User: What chemical problem does this site on the DUF6673 domain-containing protein from Eubacteriales pose for a minibinder?

Advisor: It is a long helical surface where aromatic and aliphatic side chains lie among charged ones, many of them acidic. A binder has to cover the greasy parts while leaving the polar groups with partners or water. All structures and outcomes here are computed, not measured: each effect comes from comparing how a structure prediction model scores the interfaces.

User: These are the starting sequences.

Target: MIEVVLQGQTLKANLLNPEVSKRYEDGFDKVVKTFNEAAKCERGSDGIRMQCQAVIDYVTDIFGEEQAKKVFGESTDLLECMDILEEMYDIYEKHVTPKVTEKKQELIDRFSK

Binder: MSLSSISLEELLRALDESLEEIRASLRRQAEKFAKAFARWYRRDTGASDDETREVLEAVRAMFRRR

Folding the sequences together gives this model.
């Protein structure tokens, strides 16, 4: 389990589990595809709704609906969703890499000294 | 010789490569996202080519770091 902070909320996901890491990579691509589809909406509000929902679905797919509710609250907007997407993009560098680096240091200490 | 004789250097390199591959994948997707968002912005707002380029760079900067 890796702890992640999104919008000040502490969440947990098994980000080094193969299925979860695959959903993380593929989920970002789904957001991209949905943003492309939003450009086809005749009403701007429908496009914005699609874009927000895509980011909500991405967080939900990784952390589950209960944890996603903590992040998005009762309602959200496109600017908040863009901030959350940036935070999702940073997860591996900000939250996973430090844990792996910690493990690497443990291995170095064990075998070097 | 057994698999447990794999050198520490090889193990550490494999860990680094795995993490970098995920990050590289996300960098590619982030560029696709920036272009998708800029296209939506131009169509939805009627933005000029210059405004659209500014938005594209702003979204690229979101993912550029640190």
């Amino acid at each position: 389990m890796i702890e992640v902070v999104l919008q000040g909320q502490t969440l947990k996901a098994n980000l080094l589990n193969p299925e979860v890491s695959k959903r993380y990579e593929d989920g970002f691509d789904k957001v991209v595809k949905t943003f492309n589809e939003a450009a086809k909406c005749e009403r701007g509000s429908d496009g914005i709704r699609m874009q927000c929902q895509a980011v909500i679905d991405y967080v939900t797919d990784i952390f589950g609906e209960e944890q996603a509710k903590k992040v998005f609250g009762e309602s959200t907007d496109l600017l908040e969703c863009m901030d959350i997407l940036e935070e999702m993009y940073d997860i591996y560098e900000k939250h996973v890499t430090p844990k792996v680096t910690e493990k690497k240091q443990e291995l170095i200490d064990r075998f070097s000294k | 010789m057994s698999l447990s004789s794999i050198s520490l250097e090889e193990l550490l390199r494999a860990l680094d490569e795995s993490l970098e591959e995920i990050r590289a994948s996300l960098r590619r997707q982030a560029e696709k996202f920036a272009k998708a968002f800029a296209r939506w912005y131009r169509r939805d707002t009627g933005a000029s080519d210059d405004e659209t380029r500014e938005v594209l760079e702003a979204v690229r900067a979101m993912f550029r770091r640190r």

Each change is made to the working design, the best binder so far. What does p.Ala36Pro do in the first helix?

Advisor: It ranks worse. The binder's Ala36 only grazes target Val32, Phe35 and Asn36, but with proline the model cannot place the binder reliably. Proline lacks a backbone amide hydrogen and may distort the helix here.

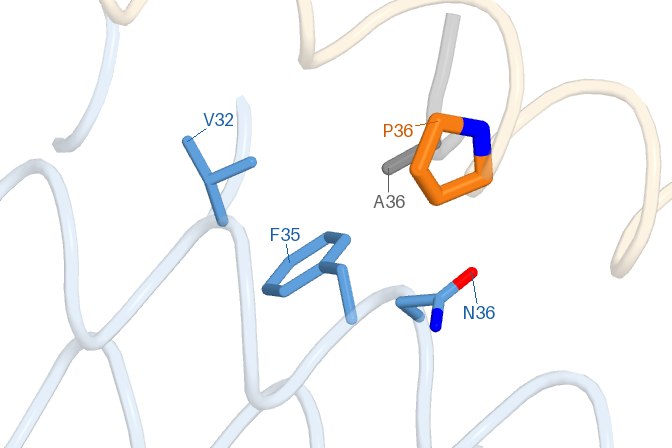
The change p.Ala36Pro beside target Val32, Phe35 and Asn36, with the old side chain gray, the new one orange and target residues blue. Throughout, dashed lines are the polar contacts of just the one model drawn; some don't hold up in repeat predictions, and the text doesn't count them.

User: What about p.Arg27His, earlier in that helix?

Advisor: The ranking is essentially unchanged, so arginine stays. It brushes target Tyr89, whereas histidine forms a hydrogen bond to it. Elsewhere, binder Ala30 reaches target Phe28 and binder Arg23 loses its hydrogen bond to target Thr97, so gains and losses may cancel.

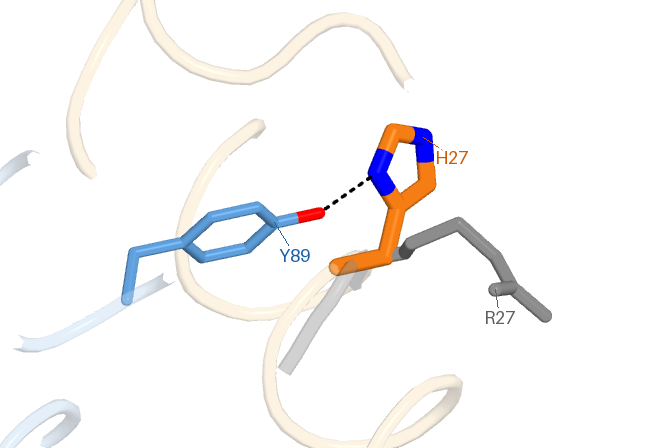
Position 27 in p.Arg27His, with target Tyr89.

User: And p.Leu19Tyr, also in the first helix?

Advisor: The calculation disfavors it. Leucine rests against target Val100. Tyrosine instead lies against target Tyr92 and Thr97, hydrogen bonding to the former's backbone and to the latter. Binder Arg23 loses its bond to Thr97, and binder Leu26 leaves target Glu25. The new bonds apparently do not repay the lost aliphatic fit and the disturbed neighbors.

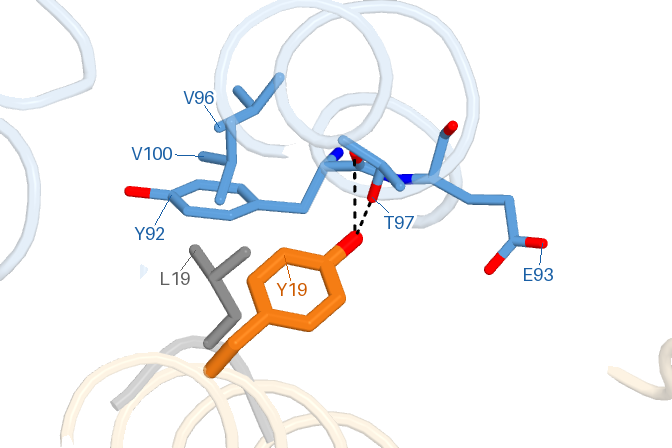
A view of p.Leu19Tyr with target Tyr92, Thr97 and Val100.

User: How does p.Phe33Tyr fare, midway along the interface?

Advisor: It scores below the working design. The binder's phenylalanine sits among target Val31, Val32, Phe35, Met82 and Leu85, all nonpolar. Tyrosine yields no trustworthy arrangement of the complex, perhaps because its hydroxyl adds length and polarity where neither is accommodated.

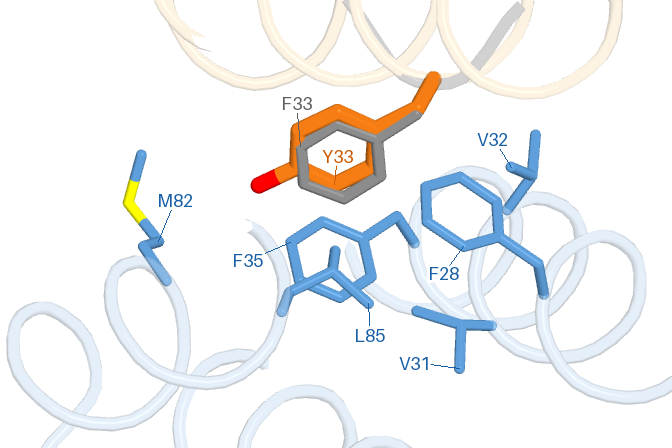
The change p.Phe33Tyr among target Val31, Val32, Phe35, Met82 and Leu85.

User: What happens with p.Leu26Pro, within the first helix?

Advisor: It scores about level and is not kept. Proline retains leucine's contacts with target Tyr24, Phe28 and Tyr89 but drops Glu25. Binder Leu19, Ile22 and Arg23 pick up target Val96, Ser21 and Tyr92 respectively, while binder Ala30 leaves Tyr89. Proline usually strains a helix, and these contacts do not clearly explain its tolerance here.

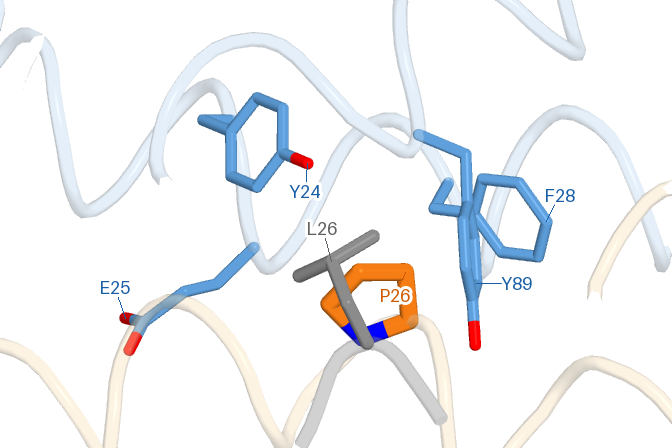
Target Tyr24, Glu25, Phe28 and Tyr89 around p.Leu26Pro.

User: And p.Gln29Ala, a turn further along?

Advisor: This ranks better and becomes the working design. Glutamine lies against target Phe28 and Asp29. Alanine keeps only Phe28, and binder Ala30 now meets that ring too. A compact nonpolar side chain may suit the aromatic surface better than a long, flexible amide.

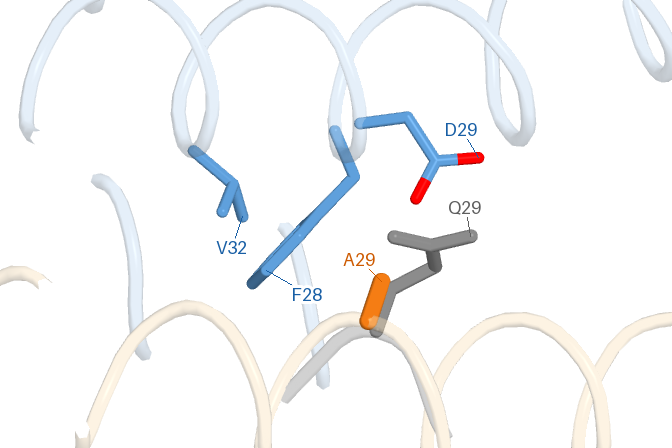
The change p.Gln29Ala near target Phe28 and Asp29.

User: What does p.Leu26Met do in that background?

Advisor: The calculation favors it, and it is carried forward with Ala29. Methionine holds target Tyr24, Phe28 and Tyr89 and releases Glu25. Binder Phe33 gains Phe28 as binder Ala30 loses it. Proline touches the same aromatics without benefit, so the advantage may lie in how methionine's flexible, sulfur-containing chain fits between the rings.

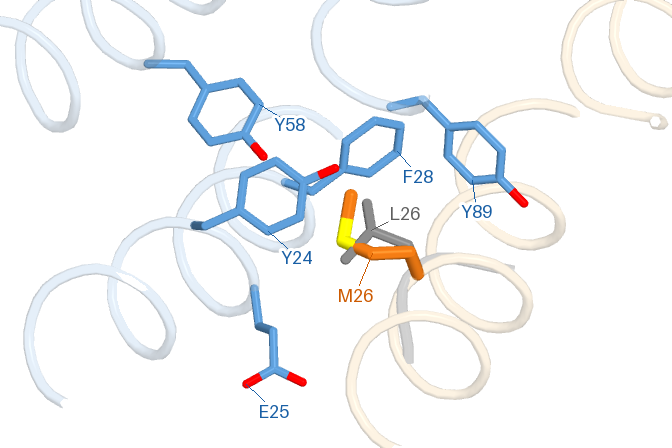
A view of p.Leu26Met with target Tyr24, Phe28 and Tyr89.

User: How about p.Phe37Gln, later in the first helix?

Advisor: It ranks far worse. Phenylalanine covers target Phe35 and Met82, while glutamine hardly reaches Phe35. Binder Lys32 also loses target Val32, and binder Phe33 loses target Phe28 and Val31. Replacing the ring with a polar amide seems to loosen this whole hydrophobic stretch.

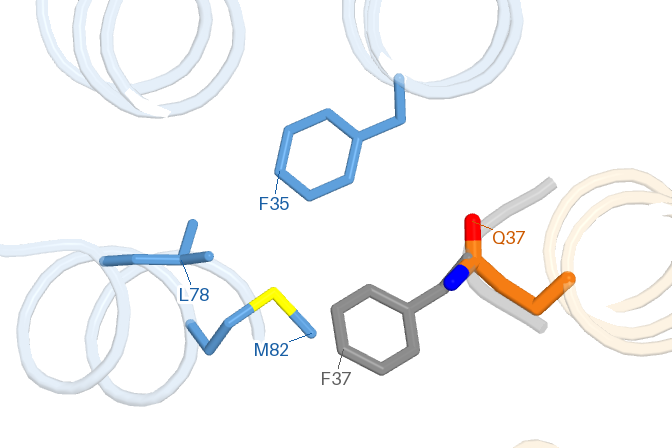
The change p.Phe37Gln with target Phe35, Leu78 and Met82.

User: And p.Arg23Lys, which keeps the charge?

Advisor: Its rank is about the same, and arginine remains. In the working design, the binder's Arg23 only skims target Thr97. Lysine hydrogen bonds to it, lies along target Tyr92 and Glu93, and forms a salt bridge with Glu93. Competition from water may explain why these additions bring so little.

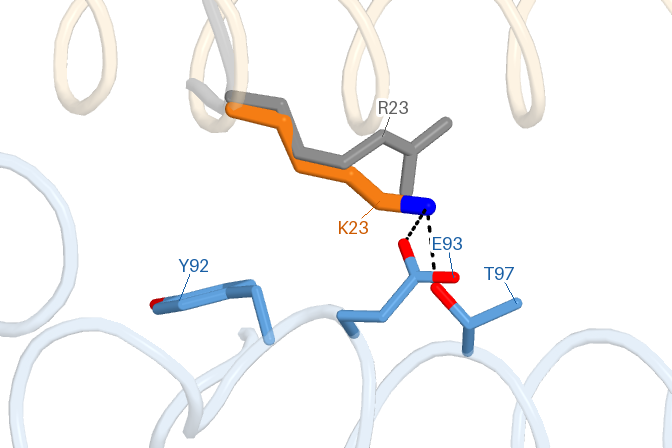
Target Tyr92, Glu93 and Thr97 beside p.Arg23Lys.

User: What comes of p.Ala29Val?

Advisor: It scores neither clearly above nor below, so alanine stays. Valine keeps target Phe28 and adds Asp29. Binder Ala30 regains Phe28, and binder Lys32 pairs with Asp29. Since valine touches Asp29 without penalty, glutamine's drawback is probably its length or polarity rather than that contact itself.

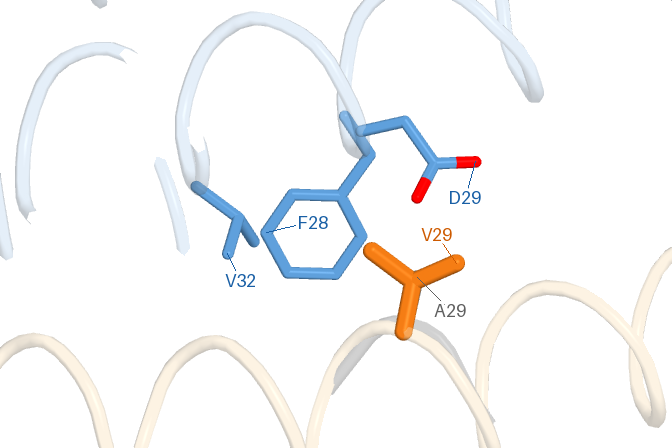
Position 29 in p.Ala29Val, with target Phe28 and Asp29.

User: What about p.Phe33Leu?

Advisor: It scores above the working design and joins Met26 and Ala29. Leucine keeps target Phe28, Val32, Phe35 and Leu85 while giving up Val31 and Met82. Binder Ala36, Phe37 and Val59 gain target Asn36, Leu78 and Met82 respectively. A smaller hydrophobe may let its neighbors settle closer, which also fits the result for the larger tyrosine.

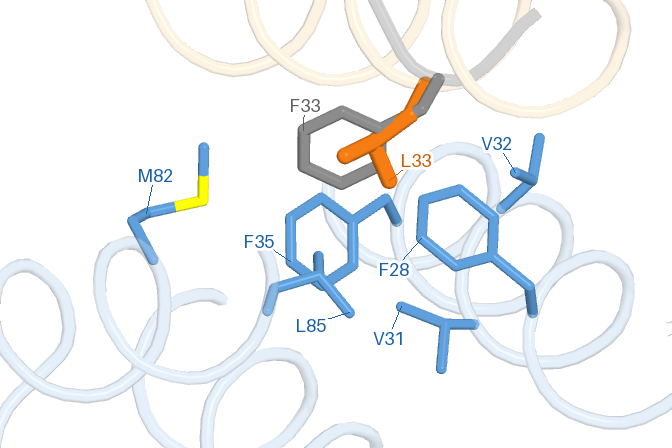
The change p.Phe33Leu among target Phe28, Val32, Phe35, Met82 and Leu85.

User: And p.Ser25Arg, in the same helix?

Advisor: The calculation is indifferent, and serine is retained. Serine touches target Glu25 and hydrogen bonds to it. Arginine keeps the touch but trades the bond for salt bridges with target Asp26 and Asp29. This acidic patch appears to accept either polar arrangement.

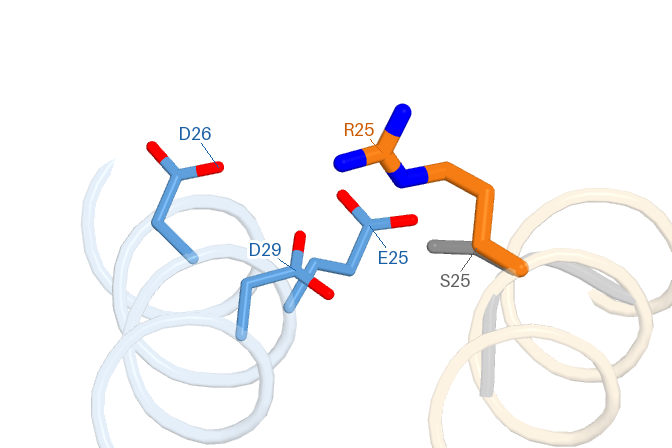
A view of p.Ser25Arg with target Glu25, Asp26 and Asp29.

User: In the second helix, what does p.Met62Tyr do?

Advisor: That design ranks worse. Methionine lies against target Met82 and Glu86. Tyrosine keeps both and adds a hydrogen bond to target Asp83, while binder Arg43 contacts target Lys40. The contacts do not explain the decline, though a rigid ring may fit less comfortably.

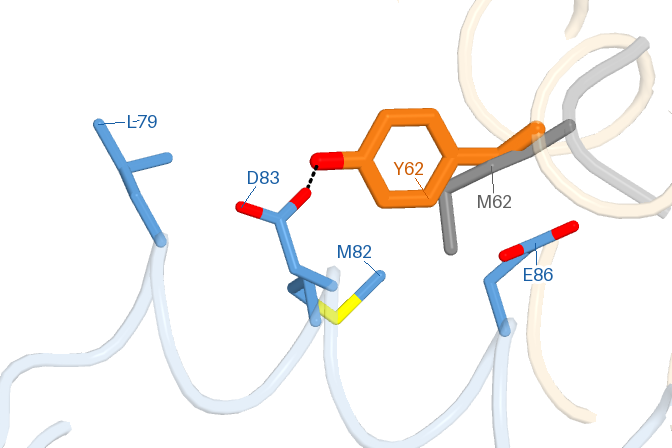
The change p.Met62Tyr beside target Met82, Asp83 and Glu86.

User: How does p.Arg39Ile do, late in the first helix?

Advisor: It ranks alongside the working design and is not adopted. Arginine's hydrogen bond to target Asn36 disappears, and isoleucine makes only glancing contact with target Ala39. That bond seems to contribute little.

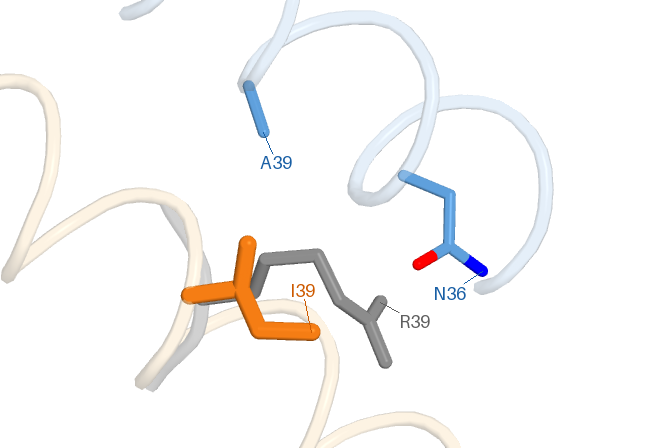
Target Asn36 and Ala39 near p.Arg39Ile.

User: And p.Met62Val?

Advisor: Valine is disfavored. It still touches target Glu86 but no longer reaches Met82, and its branched shape is generally less suited to helices. Taken with tyrosine, this suggests that the position needs both methionine's reach and its flexibility.

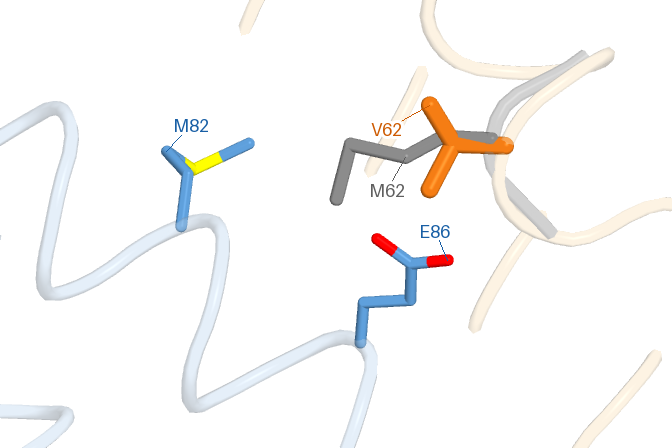
Position 62 in p.Met62Val, with target Met82 and Glu86.

User: What happens with p.Leu33Pro?

Advisor: It scores far below the working design. Leucine nestles against target Phe28, Val32, Phe35 and Leu85, whereas proline leaves the binder's placement uncertain. It probably both underfills this hydrophobic patch and disrupts the helix.

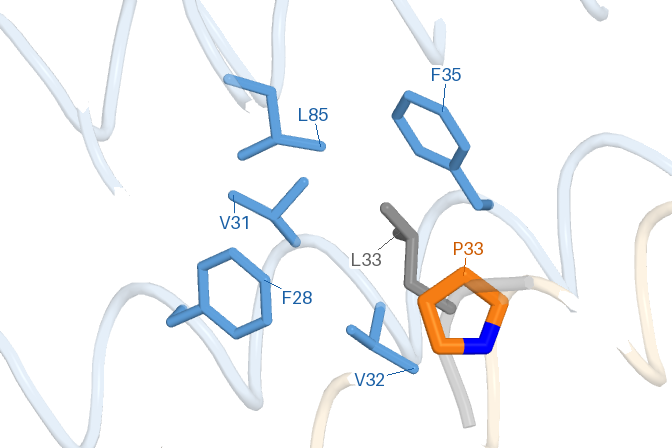
The change p.Leu33Pro with target Phe28, Val32, Phe35 and Leu85.

User: What about p.Arg27Ile?

Advisor: The ranking holds steady, and arginine stays. Both side chains just brush target Tyr89. With histidine also neutral, this binder position looks peripheral.

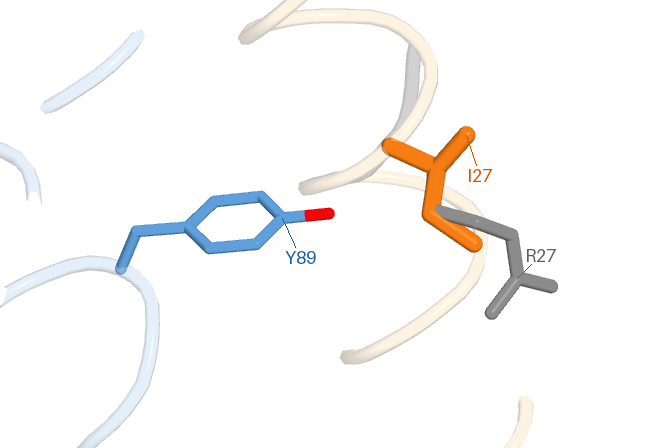
A view of p.Arg27Ile beside target Tyr89.

User: And p.Lys32Arg, in the first helix?

Advisor: It scores much the same, so lysine is kept. Lysine leans on target Val32, while arginine forms a salt bridge with target Asp29. Binder Arg65 also pairs with target Glu93. Again, added charge pairs bring no evident gain.

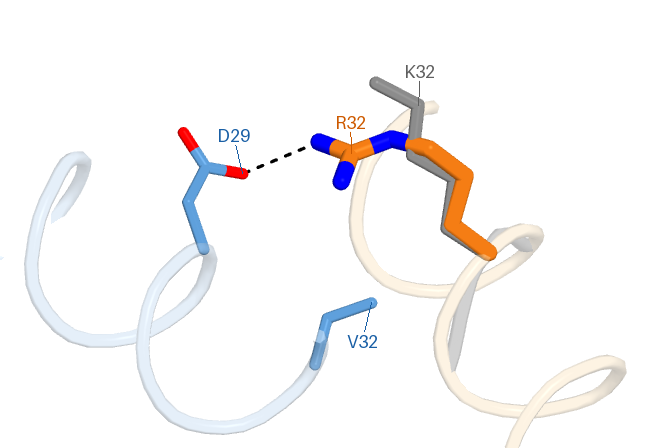
The change p.Lys32Arg with target Asp29 and Val32.

User: Which design is best overall?

Advisor: The one carrying p.Leu26Met/p.Gln29Ala/p.Phe33Leu. It ranks far better than the start, and its interface is predicted with confidence, although real binding is unknown.

Final binder: MSLSSISLEELLRALDESLEEIRASMRRAAEKLAKAFARWYRRDTGASDDETREVLEAVRAMFRRR

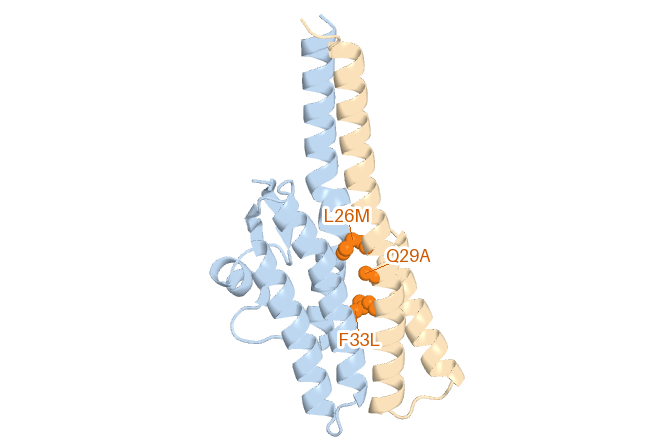
The whole final complex, with the target pale blue, the binder pale orange and side chains that differ from the start as orange spheres.

User: So what does this target want from a binder?

Advisor: The predictions favor a well-fitted nonpolar stripe along the binder's first helix. That means methionine at 26 among target Tyr24, Phe28 and Tyr89, compact alanine or valine at 29 over Phe28, and leucine at 33 against target Val32, Phe35 and Leu85. Phenylalanine at 37 covers target Phe35, Leu78 and Met82. Leucine at 19 suits target Val100, and methionine at 62, in the second helix, suits Met82.

Binder Leu8, Leu12, Ile22, Trp40 and Phe63 extend the modelled hydrophobic interface, and binder Asp16 pairs with target Lys104, but their importance is untested. Binder positions 23, 25, 27, 32 and 39 tolerate the replacements tried, with no clear reward for extra hydrogen bonds or salt bridges.

The predictions argue against proline at binder positions 33 and 36, tyrosine at 19, 33 and 62, a polar amide at 29 or especially 37, and a short branched side chain at 62.